# Changing a minibinder against a Methanobacterium lacus triphosphatase

The target is the probable inosine/xanthosine triphosphatase from Methanobacterium lacus.

Target sequence: MKVVVGSKNPVKVNAARNVLKRIYNDLTVHSLNVDSEIPDQPFGLDQTIEGAVNRAKNAFSDEFDLSVGIESGLIEVPQTLTGYIDIQWCAIFDGNLITIGASSGFEYPPTVIKRVMEGFEVGDVMDEVTGVDDLGQKKGAVSHLSHDMLNRTENTEECVLTAMIPRMNEKVYGFK

Starting binder sequence: MSVEEEIYANLSSKDFFKDYNDFYKKYRKRLLKAGYSKEEAKAILKRLKRALLGKDYEALEEVAEIFKKIE

The two are predicted to dock like this:
């Protein structure tokens, strides 16, 4: 099984490897920096999923069995403190079919969302508020805000695993 | 509608991110056709987004000139 991840980000690559090695015995994971074709701060369901799909499709070639695209974005959700939940989305592409999965989601503090609505990126605002330079390249906001009860890698693995569910159950899903 | 009119329409948008995403897809393609690199196009559009959201009219005028040249 040859898989390519449409990102060089170590968290995304390791999350894909960790999930897929539990499903496939002879796994090789490659990474490729690709264009998501969307803004760096995705906003809304359609844009965030488009970015994940674009990363998967732009990374794919016939030398790979699967490609993986992962994007996180702020999704509109009613009856929340801020109106928005941060969710990671994974698209898995095999040259023909896309399957989609989602992580668990969480809200940023209202003060953070207010700054994002003023045009700042959520990562930059979180670095400012926490005083931790490059928090998103370290343990990430979810680990920090959950007091290390939900780690960043596990959160990212969730979207990869859930994107694989249809491919682990092809007869039940009716496409094989 | 001219590109400048489209840009300034985003200042009063009821659903800014939806309207900006539509603008982004259209004008990213045009910037690339005009010879800008992917990184340049991303940077220009990021400047535009920040100027619109922050109501930075001086920055907005500077960025709008780029889009007028490729119209």
């Amino acid at each position: 099984m040859k898989v390519v991840v449409g990102s060089k980000n170590p968290v995304k690559v390791n999350a894909a490897r960790n999930v897929l090695k539990r499903i496939y015995n002879d796994l090789t994971v490659h990474s490729l920096n690709v264009d998501s074709e969307i803004p760096d701060q995705p906003f809304g369901l359609d844009q965030t999923i488009e970015g994940a799909v674009n990363r998967a499709k732009n990374a794919f070639s016939d030398e790979f069995d699967l490609s993986v695209g992962i994007e996180s974005g702020l999704i509109e959700v009613p009856q929340t403190l801020t109106g928005y939940i941060d969710i990671q989305w994974c698209a898995i592409f095999d040259g023909n079919l896309i399957t989609i999965g989602a992580s668990s989601g969480f809200e940023y503090p209202p003060t953070v969302i207010k700054r994002v609505m003023e045009g700042f990126e959520v990562g930059d605002v979180m670095d400012e508020v926490t005083g931790v330079d490059d928090l998103g390249q370290k343990k990430g906001a979810v680990s920090h805000l959950s007091h290390d009860m939900l780690n960043r890698t596990e959160n990212t693995e969730e979207c990869v695993l859930t994107a694989m569910i249809p491919r682990m159950n092809e007869k039940v899903y009716g496409f094989k | 509608m001219s590109v400048e009119e489209e840009i300034y329409a985003n200042l009063s948008s009821k659903d800014f991110f939806k309207d900006y995403n539509d603008f982004y897809k259209k004008y990213r393609k045009r910037l690339l056709k005009a010879g800008y690199s992917k990184e340049e196009a991303k940077a220009i559009l990021k400047r535009l987004k920040r100027a619109l959201l922050g109501k930075d009219y001086e920055a907005l005028e500077e960025v709008a000139e780029i889009f007028k040249k490729i119209e």

All structures and effects of sequence changes here are computed predictions, not measurements.

## Design 1: F17Y and Y24L

The starting binder is the first template, meaning the best design so far. In its helix 2, Phe17 rests against target Phe43 and Met117, and Tyr24 against target Ile38 and Pro39. One change adds a hydroxyl, and the other removes a ring.

On a quick pass, the pair is predicted to hurt binding, so the template stays. No reliable bound structure emerges. Burying a hydroxyl among nonpolar groups and losing ring surface could both be costly, but this design cannot separate them.

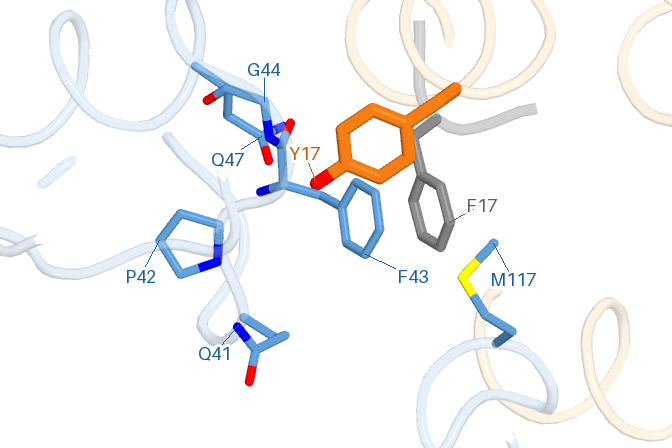
F17Y overlaid on the template's pose near target Phe43, Gln47 and Met117, with the old side chain gray, the new one orange and target residues blue. In every panel, a dashed line is a polar contact in that particular model; a bond that most other predictions lack is treated as absent in the text.

## Design 2: Y24L

Here leucine alone replaces binder Tyr24, the ring lying on target Ile38 and Pro39.

The modelled interaction loses strength against the template, and the change is dropped. Although the leucine's placement is uncertain, this change is enough to do harm without F17Y. A smaller, branched side chain probably covers this nonpolar stretch of loop less well than a flat ring.

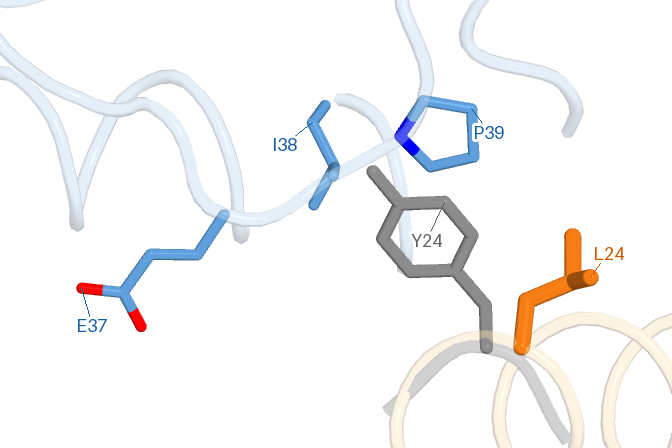
Y24L overlaid on the template's pose, beside target Glu37, Ile38 and Pro39.

## Design 3: Y20L and L53V

Binder Tyr20, in helix 2, only grazes target Pro39, while Leu53, in helix 3, sits against target Glu118 and Gly119. Both become smaller.

These changes are expected to lower affinity for the target, and neither is kept. The new contacts are unresolved. Valine has less reach than leucine and suits helices less well, but the loss of the binder's Tyr20 ring may matter too.

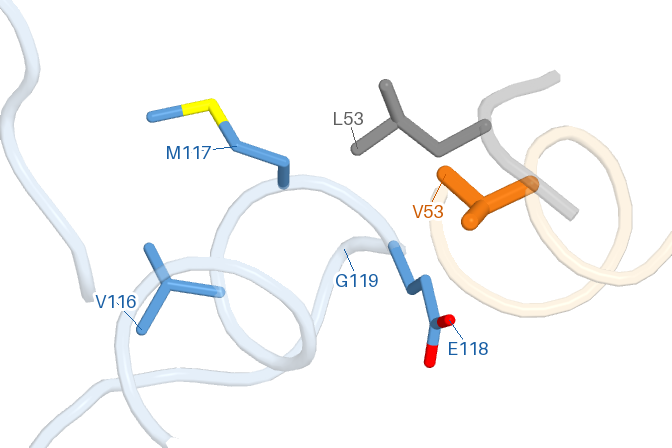
L53V beside target Met117, Glu118 and Gly119.

## Design 4: R28E and K42E

Binder Arg28, in helix 2, forms a salt bridge with target Asp35 and leans on Glu37. Binder Lys42, in helix 3, pairs with target Asp40. Both charges are reversed.

When binding is evaluated computationally, the double reversal hurts it, and the template is unchanged. There is no trustworthy pose to inspect, but placing glutamates opposite an acidic loop plausibly turns attraction into repulsion.

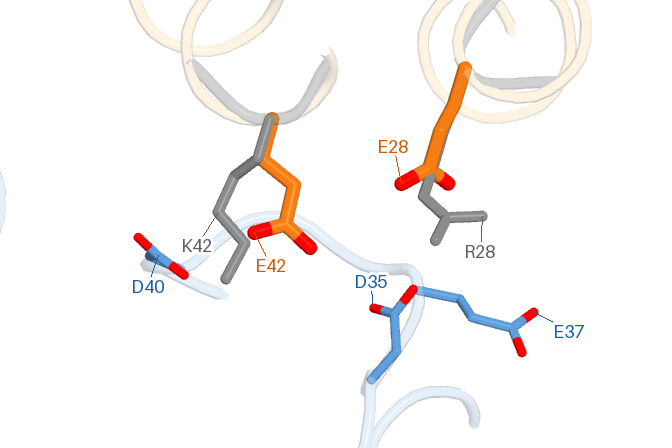
R28E and K42E overlaid on the template's pose, near target Asp35, Glu37 and Asp40.

## Design 5: R50E

This charge reversal falls on binder Arg50, in helix 3, which hydrogen-bonds to the backbone of target Gly119.

Under R50E, predicted affinity holds steady, and the template keeps its arginine. The glutamate only brushes target Gly119, and binder Lys46 loses its salt bridge with target Glu121. Neither that bridge nor the hydrogen bond seems essential in this template.

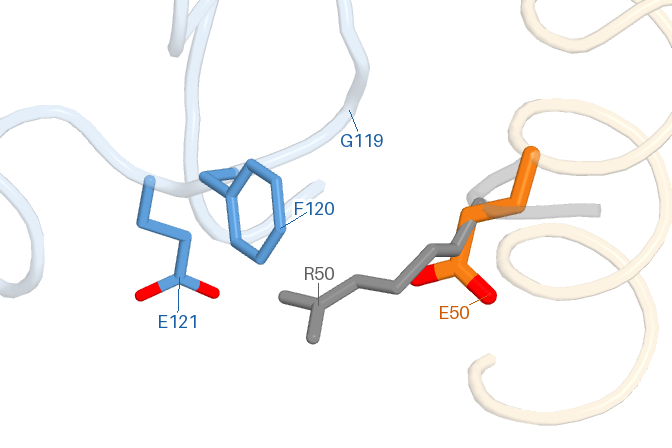
R50E beside target Gly119, Phe120 and Glu121.

## Design 6: K25Y

Binder Lys25, in helix 2, lies against target Glu50 and forms a salt bridge with it. Tyrosine puts an uncharged ring in its place.

Under K25Y, the interface is predicted to become weaker, so lysine stays. The tyrosine cannot be placed with confidence. Losing the charge pair is the simplest explanation, though the ring may also fit poorly.

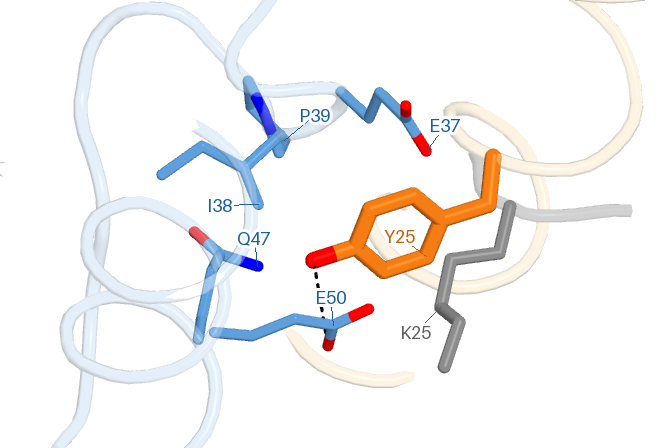
K25Y near target Ile38, Gln47 and Glu50.

## Design 7: F17Y and K49N

Binder Phe17, which contacts target Phe43 and Met117, again gains a hydroxyl. In helix 3, binder Lys49, only lightly in contact with target Gln41, becomes asparagine.

At first look, the prediction suggests that this pair hurts binding, and it is set aside without a dependable pose. Both designs containing F17Y fare worse, which fits a preference for a nonpolar ring there, but each carries a second change that could be responsible.

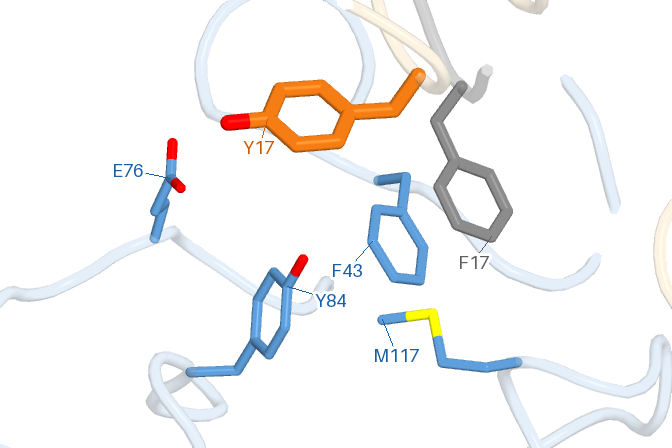
F17Y with target Phe43, Glu76, Tyr84 and Met117.

## Design 8: R28H

Binder Arg28, the partner of target Asp35 and neighbor of Glu37, becomes a shorter, mostly neutral histidine.

The computed interaction keeps about the strength of the template, which remains in place. The bound geometry is uncertain, so contacts cannot explain the tie. It does suggest that a full positive charge is optional at this position.

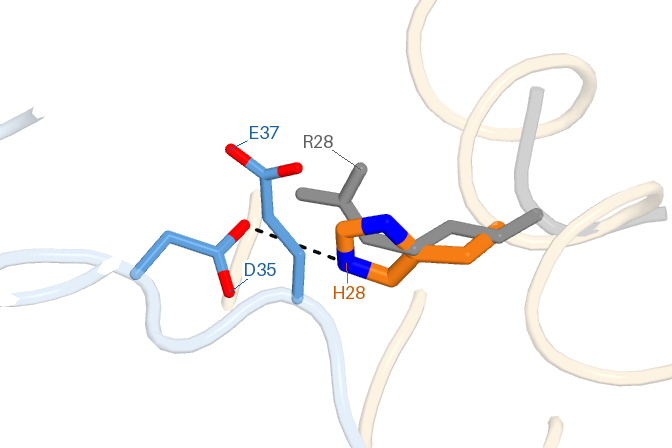
R28H beside target Asp35 and Glu37.

## Design 9: N21P

Binder Asn21, in helix 2, touches target Gln47 and hydrogen-bonds to it. Proline has no polar side chain and restricts the backbone.

N21P is expected to leave affinity intact, and is not adopted. The proline just skims target Pro39 and Gln47. Elsewhere, binder Tyr20 settles on target Pro39 and binder Tyr24 gains a hydrogen bond to the backbone of target Ile38, while binder Lys25 loses its packing against target Glu50. These gains and losses may roughly cancel.

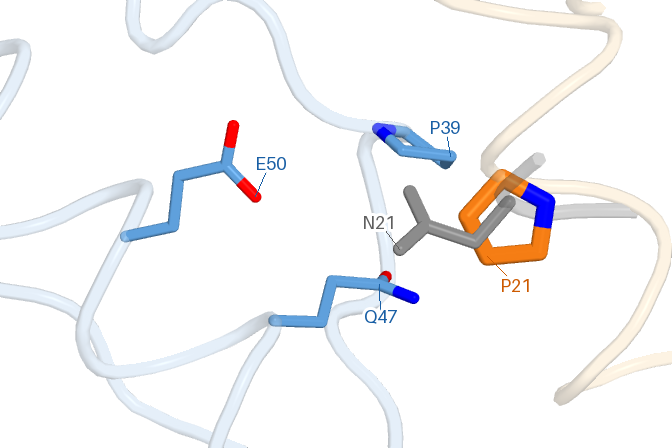
N21P near target Pro39, Gln47 and Glu50.

## Design 10: R28N and K38V

Both changes remove a positive charge near target Asp35, which forms a salt bridge with binder Arg28 and also touches Lys38 of binder helix 3.

Evaluated in the model, the pair helps binding, and this design becomes the template. Binder Asn28 scarcely reaches target Glu37, while Val38 keeps the contact with target Asp35. Binder Tyr24 and Lys42 both gain hydrogen bonds to the backbone of target Ile38. Shorter side chains may let the helices seat better against the loop, although neither change can be credited alone.

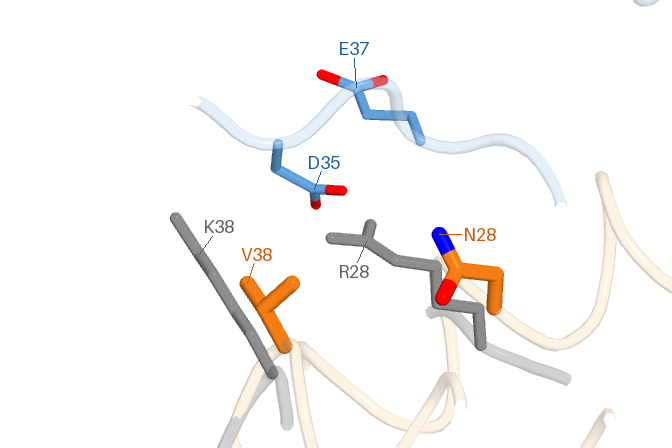
R28N and K38V beside target Asp35 and Glu37.

## Design 11: N21F

In the new template, binder Asn21 hydrogen-bonds to target Gln47 and to the backbone of target Phe43. A phenylalanine side chain offers a broad nonpolar surface instead.

Under N21F, predicted affinity goes up, and the change joins the template. The ring spreads across target Ile38, Pro39, Gln47 and Glu50, and binder Lys46 gains packing and a salt bridge with target Asp40. The gain belongs to this single change, probably because the wider contact outweighs the lost hydrogen bonds. The much smaller proline makes no comparable contact.

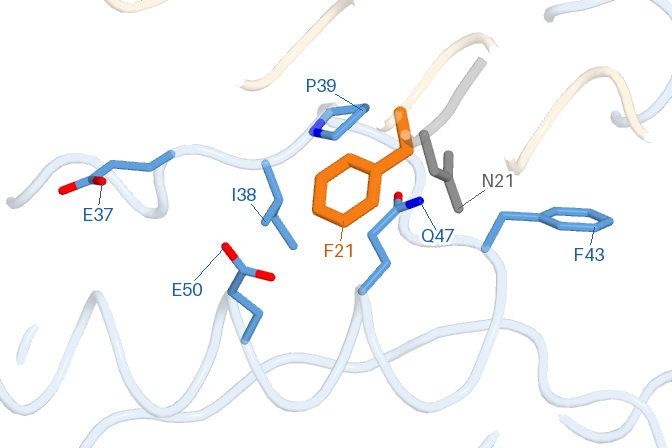
N21F among target Ile38, Pro39, Phe43, Gln47 and Glu50.

## Design 12: F21L and K25Y

Leucine replaces binder Phe21, which covers target Ile38, Pro39, Gln47 and Glu50. Tyrosine replaces binder Lys25, the charge partner of target Glu50.

Under these changes, the interface is predicted to become much weaker, and both are discarded. No credible pose is available. K25Y is already unfavorable alone in the starting binder, so the smaller side chain at position 21 may add to the damage but cannot take all the blame.

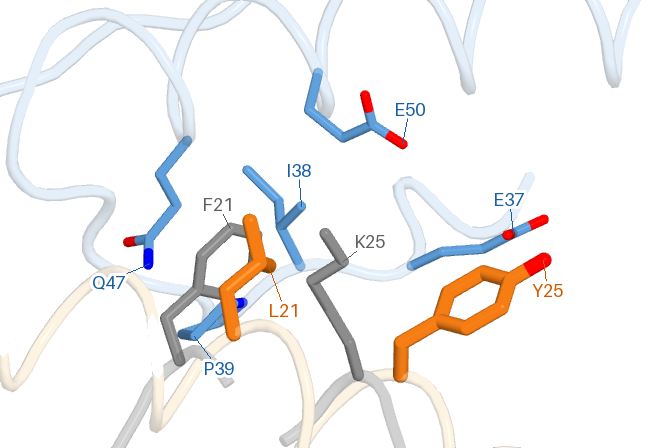
F21L and K25Y near target Ile38, Pro39, Gln47 and Glu50.

## Design 13: F21G and K49A

Glycine removes the binder's Phe21 ring from the patch around target Ile38 and Pro39. Alanine shortens binder Lys49, which in this template touches target Gly119 and hydrogen-bonds to its backbone.

A quick pass predicts that this pair hurts binding greatly, so the template stands. Binder Gly21 hardly meets target Gln47, Ala49 makes no consistent contact, and Lys46 loses its packing against target Asp40. The missing ring probably leaves a gap, and glycine may loosen the helix, but the lost lysine contacts could contribute as well.

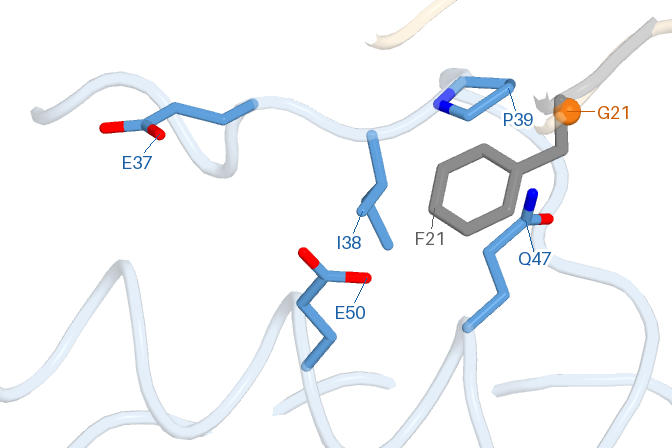
F21G near target Ile38, Pro39, Gln47 and Glu50.

## Design 14: S12N and N28Y

Binder Ser12, in helix 1, has no lasting contact with the target, and binder Asn28 only grazes target Asp35 and Glu37.

The modelled interaction gains strength over the template, and both changes are carried forward. Binder Tyr28 lies against target Asp35 and Glu37 and hydrogen-bonds to Asp35, although binder Lys42 loses its salt bridge with target Asp40. Binder Asn12 still does not engage the target. Tyrosine, combining reach with a hydrogen-bond donor, is the likelier contributor, but it is not tested alone.

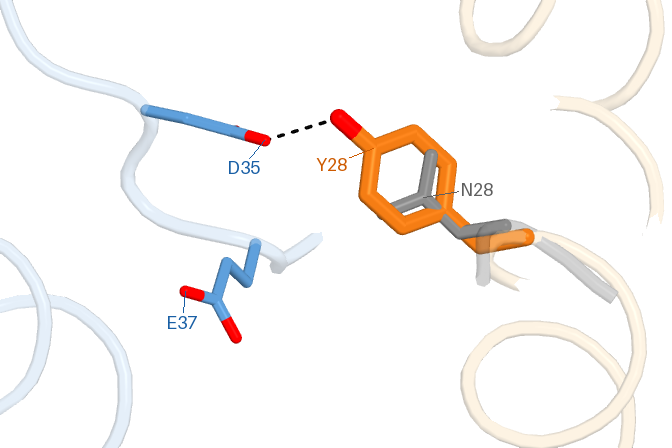
N28Y beside target Asp35 and Glu37.

## Design 15: N10L and Y24W

Binder Asn10, in helix 1, makes no regular target contact. Binder Tyr24 rests on target Ile38 and Pro39 and hydrogen-bonds to the Ile38 backbone.

Together, N10L and Y24W are expected to raise affinity, and this design becomes the template. Binder Trp24 gives up the hydrogen bond but extends its packing to target Glu37, while binder Tyr20 loses its hold on target Pro39. The result fits the inference from Y24L that this site rewards ring surface. Binder Leu10 stays out of the interface, though it might help by stabilizing its helix.

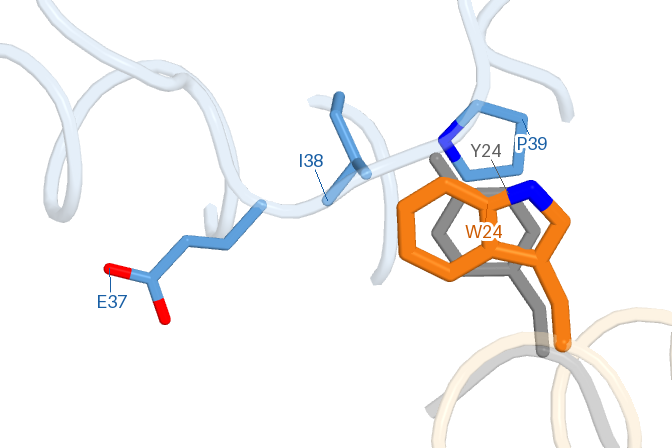
Y24W beside target Glu37, Ile38 and Pro39.

## The final design

Design 15 is the best overall, with a confidently modelled interface and far better predicted binding than the start. It carries N10L, S12N, N21F, Y24W, R28Y (by way of asparagine) and K38V.

Final binder sequence: MSVEEEIYALLNSKDFFKDYFDFWKKYYKRLLKAGYSVEEAKAILKRLKRALLGKDYEALEEVAEIFKKIE

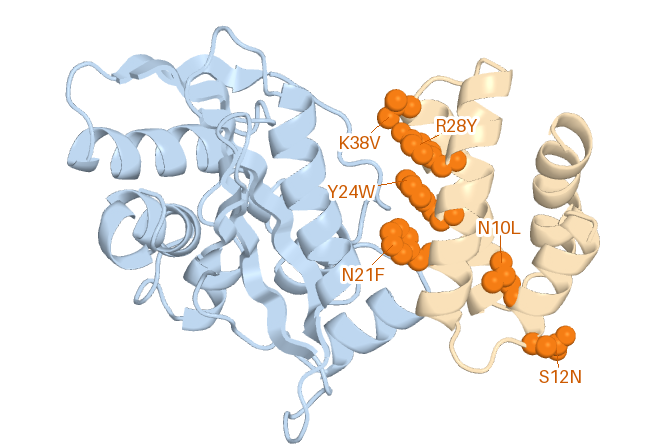
The whole final complex, with the target pale blue, the binder pale orange and the side chains that differ from the start as orange spheres.

## What this target wants from a binder

The predictions favor an aromatic face on binder helix 2, laid against the target loop from Asp35 to Pro39. Binder Phe21 has the most direct support and spans target Ile38, Pro39 and Gln47. A large ring at binder position 24 and a hydrogen-bonding tyrosine at 28 also appear favored, though Trp24 and Tyr28 each arrive with a second change. Binder Phe17 supplies a nonpolar contact with target Phe43 and Met117.

Around these rings, the favored design pairs lysines with acidic groups: binder Lys25 with target Glu50, Lys42 with target Asp35, and Lys46 with target Asp40 and Glu121. Binder Lys42 also hydrogen-bonds to target Ser36 and the Ile38 backbone, while binder Lys49, Arg50 and Leu53 cover the target stretch from Glu118 to Phe120. Positive charge does not seem necessary everywhere, since neutral residues serve at binder positions 28 and 38, and position 50 tolerates reversal in the starting binder.

The predictions argue against leucine at binder position 24 and tyrosine at 25. With less certainty, because the changes come in pairs, they also disfavor shrinking binder Phe21, adding a hydroxyl to Phe17, trimming Tyr20 and Leu53 together, and making both positions 28 and 42 acidic.